Side-chain swaps in a minibinder against a lophotrochozoan ADP-ribosylglycohydrolase

The binder, a helical protein of 93 residues, was modelled over a patch of loops and short helical stretches on an ADP-ribosylglycohydrolase from Lophotrochozoa. This surface mixes exposed backbone and hydrophobic side chains with both acidic and basic groups. All structures and binding outcomes were computed, and none was measured.

Target sequence: MRATIYGNCIGDAIGLLSEFMSKEMAHEEYGKKAGKMEYKHKLEDVHRLRWKNGDWTDDSDQMILIMDSIVDCGGEVDPVDYAKKLRFWVENGFPELGDAGGIGLGQTTHRVVRCTNFTTDPFASSSAIWERSNRHAAPNGAVMRTSVVGTHRYQSLEAVKKNAMDFCKVTHFSPKCQASTIAVSTAVALMLQRPERLIKKSGAYDVQKLIGEAYDQAKTVFEGDDESRQAEQEELHKVLFCKNIDEHELADDPKIGYTYKTLGAGFWALQQTDFRKALETIILEGGDADTNGAVAGALLGCKLGLKGLPRSWLKDLVHKEWLDKKIERYFNVINGSNVKESSLVEEGATGPAEQ

Starting binder: SKRELERALHIVRLLLSNGNFNEVLEILVALFKRDPDIEVIKKILIEVLKFAREYKGEEIDKEDIEEFLEEIEELAEEHGIDIEEVEEEVKKR

Predicted structure:
Amino acid sequence: MRATIYGNCIGDAIGLLSEFMSKEMAHEEYGKKAGKMEYKHKLEDVHRLRWKNGDWTDDSDQMILIMDSIVDCGGEVDPVDYAKKLRFWVENGFPELGDAGGIGLGQTTHRVVRCTNFTTDPFASSSAIWERSNRHAAPNGAVMRTSVVGTHRYQSLEAVKKNAMDFCKVTHFSPKCQASTIAVSTAVALMLQRPERLIKKSGAYDVQKLIGEAYDQAKTVFEGDDESRQAEQEELHKVLFCKNIDEHELADDPKIGYTYKTLGAGFWALQQTDFRKALETIILEGGDADTNGAVAGALLGCKLGLKGLPRSWLKDLVHKEWLDKKIERYFNVINGSNVKESSLVEEGATGPAEQ
Amino acid sequence: SKRELERALHIVRLLLSNGNFNEVLEILVALFKRDPDIEVIKKILIEVLKFAREYKGEEIDKEDIEEFLEEIEELAEEHGIDIEEVEEEVKKR
């Protein structure tokens, strides 16, 4: 569980090094750092100057807001509560960290949050913005934050699927965005369950079978006639099972923010065995490297556990101690089949009352 | 430096072509808060105005581009940049 959340934050923070670079630019700036990349190697250009070394971006902030919403709702999922927290974050960031506002916000989320009824009917708001794109927009702004959903009620894949769809639809109504969030969250949940059918004799995950079961859950979101539904399912299958990162074209303009590029980077990383090498490969691809890194870090972090995370990338997260407290509060609530009255009081004292 | 400028303009062009207008605004706001290089800012504004004039695609709503340009004009005027002068430079190219 911890390695999923830390892996998301690490992948986000280290991926910022090459975000919005071409593959050629990423190799020029970081190619000689292969095997030894650190947060301190981040360039201070017009984009990156907005974050300190070892800071994550909006990707992980919005994931942490999912954790806060589940905590404040007593372990339940409330999309309206999440919508309110997301709007507050856009205006204020995390004030306890010294933020003046949320930064790095993608265009779809920016539009949806500004809808008049966002905090009362976020699904209608996100649906309207998706319709305004002629149903074409499928950006990665939901898949980047939803890996943590796979840690909540992870013994029920039905619950994981529903909650992934709900947190996605707060800002992203596209079925491709929803499929992406289900695939990532289901893979996390299956790794946490550790069912015998997914464990090889060596004790390692049967990664191909794991990807197959994540696909089986995610493909169910597609509706429409048989031909349209089959075409959507075939594209998703190709993305999830792809073994060659080059085929995802992660830095190809104009679609660097397409949710299936991020999904493909994440599921490619899940097939790897070394966290640093996998994330550095994603950094050297450029494109939307912080978001691709966030999902890759969550999935591969979940597979490898805390010991698989580079020590410097974990230790040098600028807000690590604050994140540690958020994670402990979250775990106390989601393990809370034995929650007592005093635990509920602590949850309330650290949640909305401090905002 | 020349390399830093080329990377900045690459990033802005990439964000514009992806319709990520909020990120371009955030970059400009951050540059204005730091003792800014006005020439870098003007070159970014030239890229924005070129994009708006030349965009022919269907994936970005024209109304969204118009709203973005209004925000750009307000930001430039707030910080003493004459957007009409930048528009004239775009026309010369």

Each mutant was compared with the working design, the best one up to that point. Swapped residues belong to the binder, and their contact partners to the target.

1. N20E/N22K/E23K/D64Q altered the starting binder, where Asn20 grazed Gln107, Asn22 hydrogen-bonded to the Leu105 backbone, Glu23 paired with Arg50, and Asp64 with Arg111 and Arg132. These swaps were expected to raise affinity, and the mutant became the working design. Glu20 and Gln64 hydrogen-bonded to Gln107, Lys23 bonded to the Gly104 backbone, and Lys22 lay against Leu105 and His110. Together, these contacts may have outweighed the lost salt bridges.

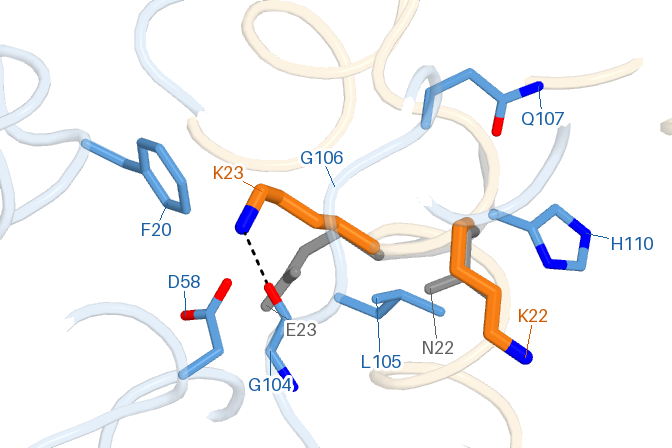
E23K and N22K near target Phe20, Gly104, Leu105, Gln107 and His110, with old side chains gray, new ones orange and target residues blue. Throughout, dashed lines are the polar contacts of just the one model drawn; only those that persist from model to model count as bonds in the text.

2. R3H/L15F/K23F/E26K replaced Arg3, paired with Glu28; Leu15 and Lys23, both against Phe20; and Glu26, which bound Arg50 and the Gly104 and Leu105 backbone. Engineered into the working design, they greatly loosened predicted binding and were dropped. No reliable pose emerged, although lysine at 26 would plausibly repel the target's Arg50.

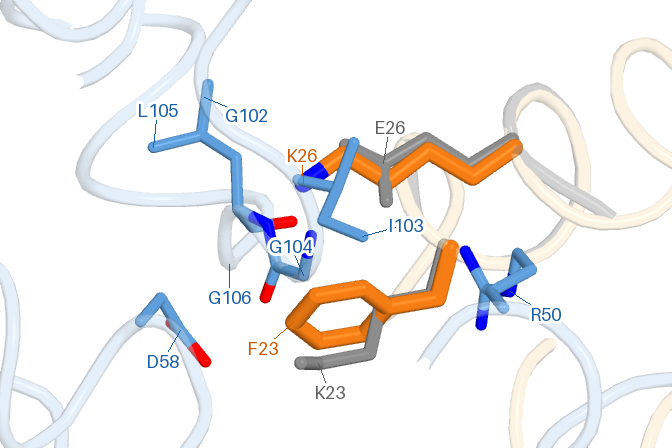
E26K and K23F laid onto the earlier design's pose, near target Arg50, Ile103, Gly104 and Leu105.

3. R3E/G19Q/I27L/I38N changed Arg3 (paired with Glu28), Gly19 (grazing Gln107), Ile27 (against Val46) and Ile38 (no steady partner). With these in place, the modelled target was engaged about as well as before, and the working design stayed. Leu27 reached His47 as well as Val46, while Glu3 lost the salt bridge, which therefore seemed dispensable here.

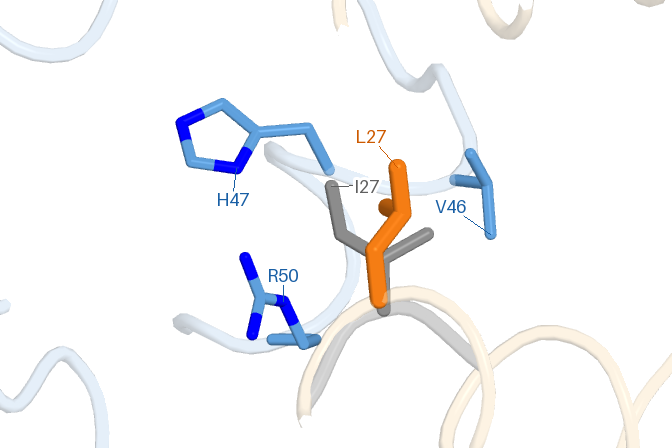
I27L beside target Val46, His47 and Arg50.

4. K22H/D61N/E71D/E77K involved Lys22 (against Leu105 and His110), Asp61 (paired with Arg111), Glu71 (bound to His110 and Arg114) and Glu77 (no steady partner). Predicted binding held, and the swaps were not retained. His22 hydrogen-bonded to His110 and Asn61 to the Arg132 backbone, perhaps offsetting the salt bridges lost at 61 and 71.

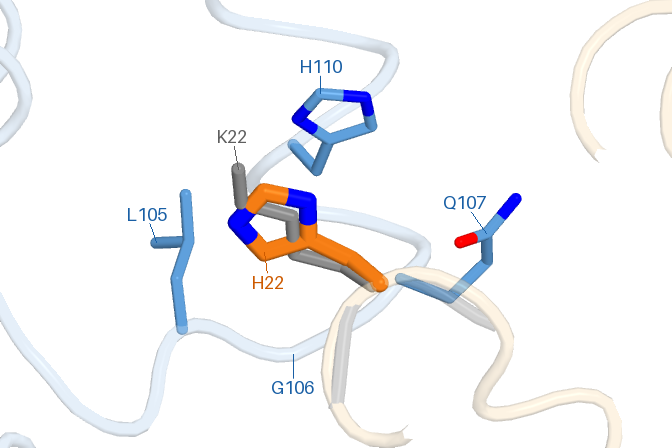
K22H beside target Leu105, Gln107 and His110.

5. H10I/K22W/E26L/L31V replaced His10, which bonded to the Phe20 backbone, along with Lys22 (against His110), Glu26 (bound to Arg50 and loop backbone) and Leu31 (against Val46). The computed effect was to weaken binding severely, and the mutant was set aside. Trp22 and Val31 kept their neighbors, but Ile10 and Leu26 could not form side-chain hydrogen bonds. Losing those polar anchors probably cost more than hydrophobic contact repaid.

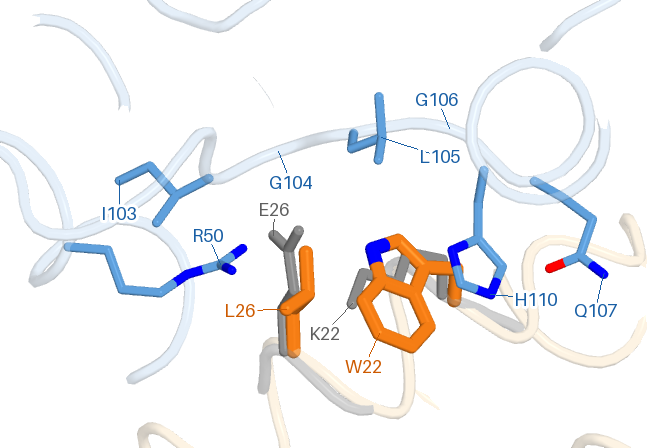
K22W and E26L near target Arg50, Gly104, Leu105, Gln107 and His110.

6. H10I/K23Y/A30W/D61Y altered His10 and Lys23 (both touching Phe20), Ala30 (against Arg50) and Asp61 (paired with Arg111). A binder taking these on was predicted to be badly impaired, so none was kept. Tyr23 added contact with Leu105 and Trp30 with Leu49, but Ile10 and Tyr61 had no steady partners. Aromatic bulk apparently did not make up for the missing polar contacts.

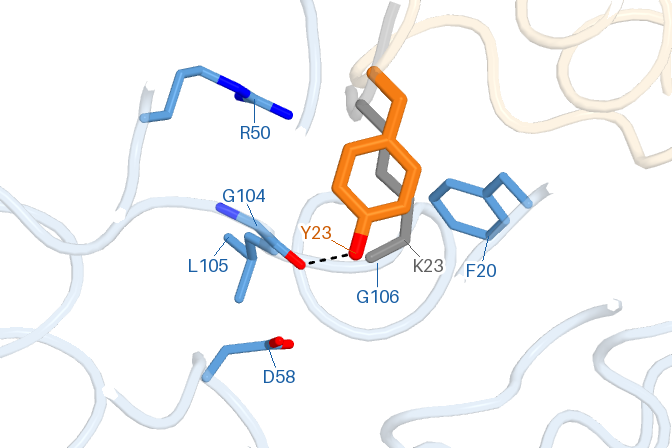
K23Y near target Phe20, Arg50, Gly104 and Leu105.

7. R7Q/I11F/F21I/E71K changed Arg7 (paired with Glu29), Ile11 (against Phe20), Phe21 (against Gln107) and Glu71 (bound to His110 and Arg114). The swaps were expected to lower affinity sharply and were discarded. Phe11 spread onto Met25 and Asp45 through His47, but Gln7 and Ile21 only brushed the target and Lys71 lost contact. The two broken salt bridges may have contributed.

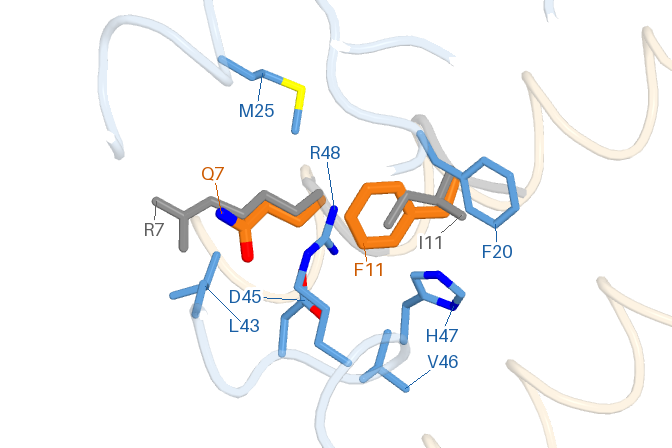
I11F and R7Q near target Phe20, Met25, Leu43, Asp45, Val46 and His47.

8. L14V/I27L/L31R replaced Leu14, which touched Phe20, Asp253 and Ile256, and Ile27 and Leu31, both against Val46. Introduced together, they tightened predicted binding, giving the new working design. Val14 gave up Phe20, Leu27 shifted to His47, and Arg31 stayed on Val46. The binder's His10 gained contact with Met21 and a bond to the Ser22 backbone, possibly because the smaller valine let the first helix settle differently.

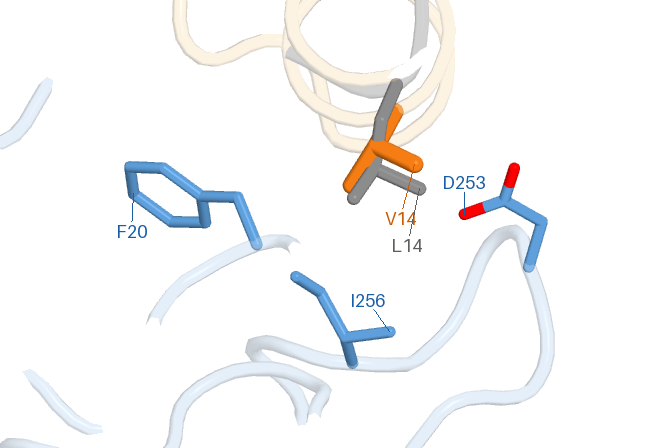
L14V among target Phe20, Asp253 and Ile256.

9. L15E/N18Q/E67R altered Leu15 (against Phe20), Asn18 (bonded to the backbone of Pro254, Ile256 and Gly257) and Glu67 (grazing Arg114). The modelled target was engaged far worse, and the swaps were dropped. The longer Gln18 kept only the Gly257 bond, Glu15 put a charge against Phe20, and Arg67 approached the like-charged Arg114. Any of these could have hurt.

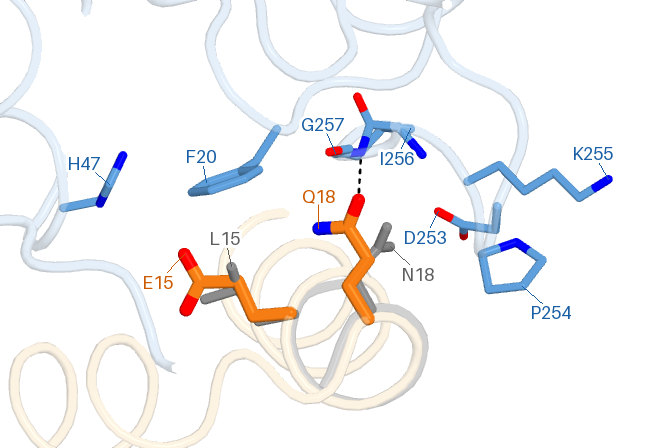
N18Q and L15E near target Phe20, Pro254, Ile256 and Gly257.

10. R3K/L27V/A30F/Q64D involved Arg3 (paired with Glu28), Leu27 (against His47), Ala30 (grazing Val46 and Arg50) and Gln64 (touching Gln107 and Arg111). Predicted binding worsened, leaving the working design unchanged. Lys3 kept its salt bridge, Val27 moved to Val46, Phe30 met Leu49 and Arg50, and Asp64 paired with Arg111. These contacts did not explain the decline, though the binder's His10 lost Met21 and Ser22.

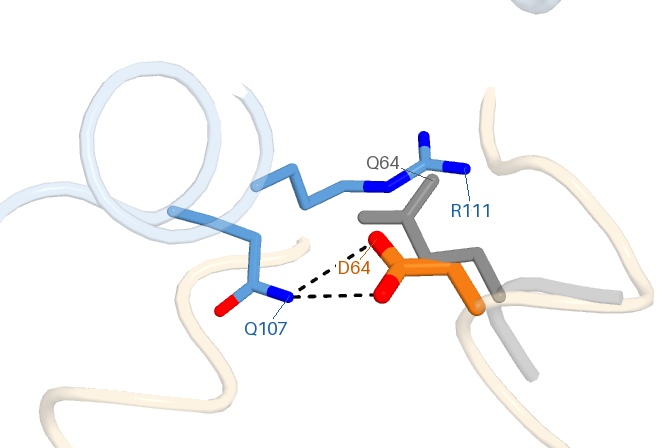
Q64D beside target Gln107 and Arg111.

11. R3E/S17Q/R31F/D61N replaced Arg3 (paired with Glu28), Ser17 (bonded to Asp253), Arg31 (against Val46) and Asp61 (paired with Arg111). Their computed effect was weaker binding, and they were not adopted. Glu3 lost contact, Gln17 lost the Asp253 bond, Phe31 stayed on Val46, and Asn61 bonded to the Arg132 backbone. Since R3E and D61N had appeared in neutral mutants, suspicion fell more on S17Q or R31F.

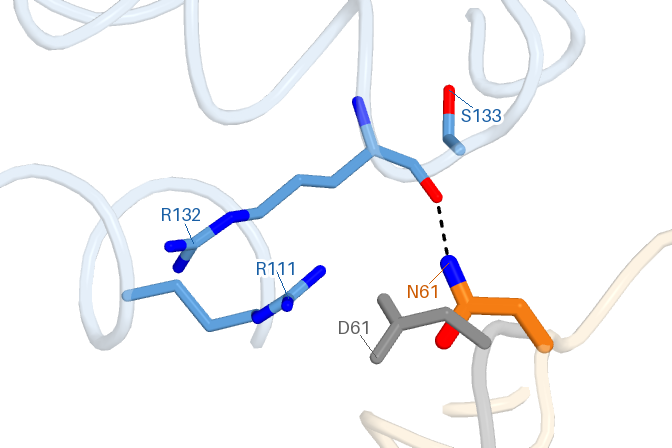
D61N near target Arg111, Arg132 and Ser133.

12. V14R/D61Q/E63Q changed Val14 (against Asp253 and Ile256), Asp61 (paired with Arg111) and Glu63 (paired with Arg132). Engagement was predicted to suffer, so the working design stood. Arg14 gained a salt bridge to Asp253 and bonds to the Met21 and Ala251 backbone, but neither glutamine held a partner, and the binder's His10 lost its backbone bonds. Those losses probably outweighed the gains.

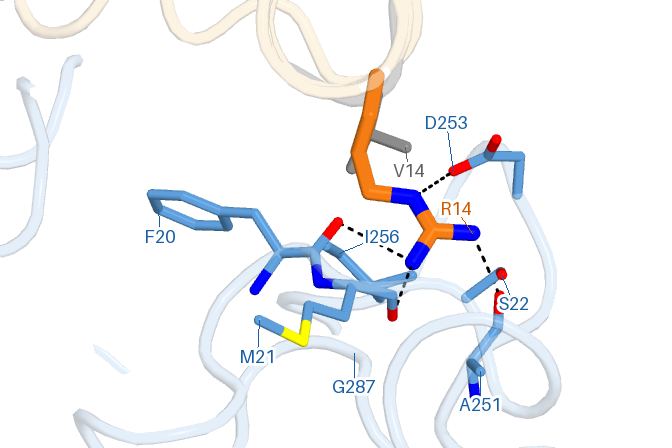
V14R among target Phe20, Met21, Ala251, Asp253 and Ile256.

13. N18S/G19E/R31K altered Asn18 (bonded to the loop from Pro254 to Gly257), Gly19 (grazing Gln107) and Arg31 (against Val46). Affinity was expected to fall steeply, and the mutant was rejected. No dependable pose was obtained. Serine may have been too short to reproduce the asparagine's bonds, though the other swaps could not be excluded.

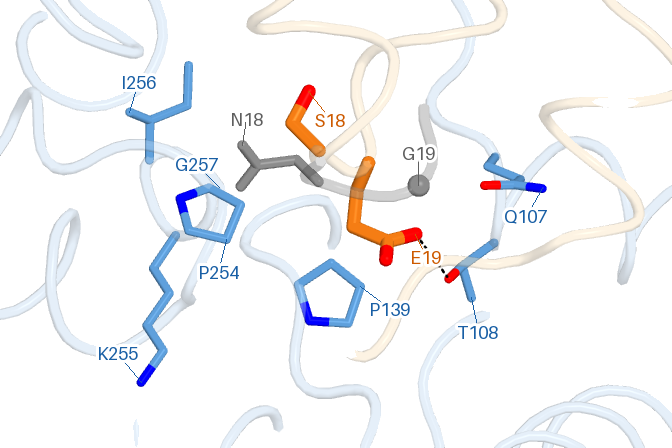
N18S and G19E near target Gln107, Pro254, Ile256 and Gly257.

14. F21Y/E59G/D61N/K62E replaced Phe21 (against Gln107), Glu59 (against His136 and Ala137), Asp61 (paired with Arg111) and Lys62 (no steady partner). In the working design they loosened predicted binding and were not kept. Tyr21 stayed on Gln107, but Gly59, Asn61 and Glu62 made no steady contact, suggesting that this binder loop had lost its hold.

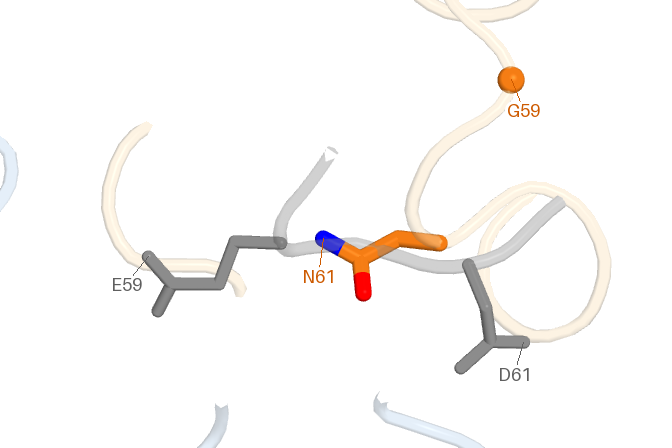
E59G and D61N, with the old binder laid onto the new pose and no target residue close enough to be drawn.

The best design overall was mutant 8, which combined N20E/N22K/E23K/D64Q with L14V/I27L/L31R. It had a confidently modelled interface and was predicted to bind better than the starting binder.

Final binder: SKRELERALHIVRVLLSNGEFKKVLELLVARFKRDPDIEVIKKILIEVLKFAREYKGEEIDKEQIEEFLEEIEELAEEHGIDIEEVEEEVKKR

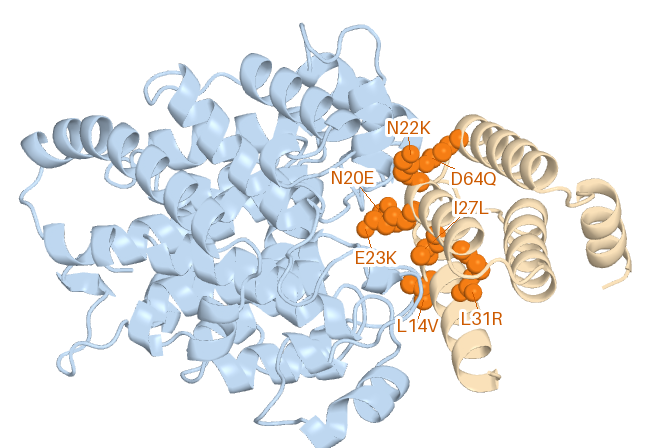
The final complex, with the target pale blue, the binder pale orange and side chains differing from the start as orange spheres.

Because swaps always came in groups, the preferences of single positions remain inferences. The predictions favored polar binder side chains matched to exposed target backbone: His10 for Phe20 and Ser22, Asn18 for Pro254 through Gly257, and Glu26 for Gly104 and the nearby Arg50 side chain. Every mutant that replaced one of these three fared far worse. They also favored a small hydrogen-bonding Ser17 at the target's Asp253, Glu20 and Gln64 at its Gln107, and acidic Asp61 and Glu63 facing its Arg111 and Arg132, although Asn61 was tolerated once.

For packing, the predictions favored modest aliphatic binder residues: Ile11 and Leu15 on Phe20, Val14 on Ile256, and Leu27 on His47, with Arg31 covering Val46. They argued against new aromatic bulk at binder positions 11, 15, 23 and 30, positive charge facing the target's arginines, and trading backbone hydrogen bonds for hydrophobic contact.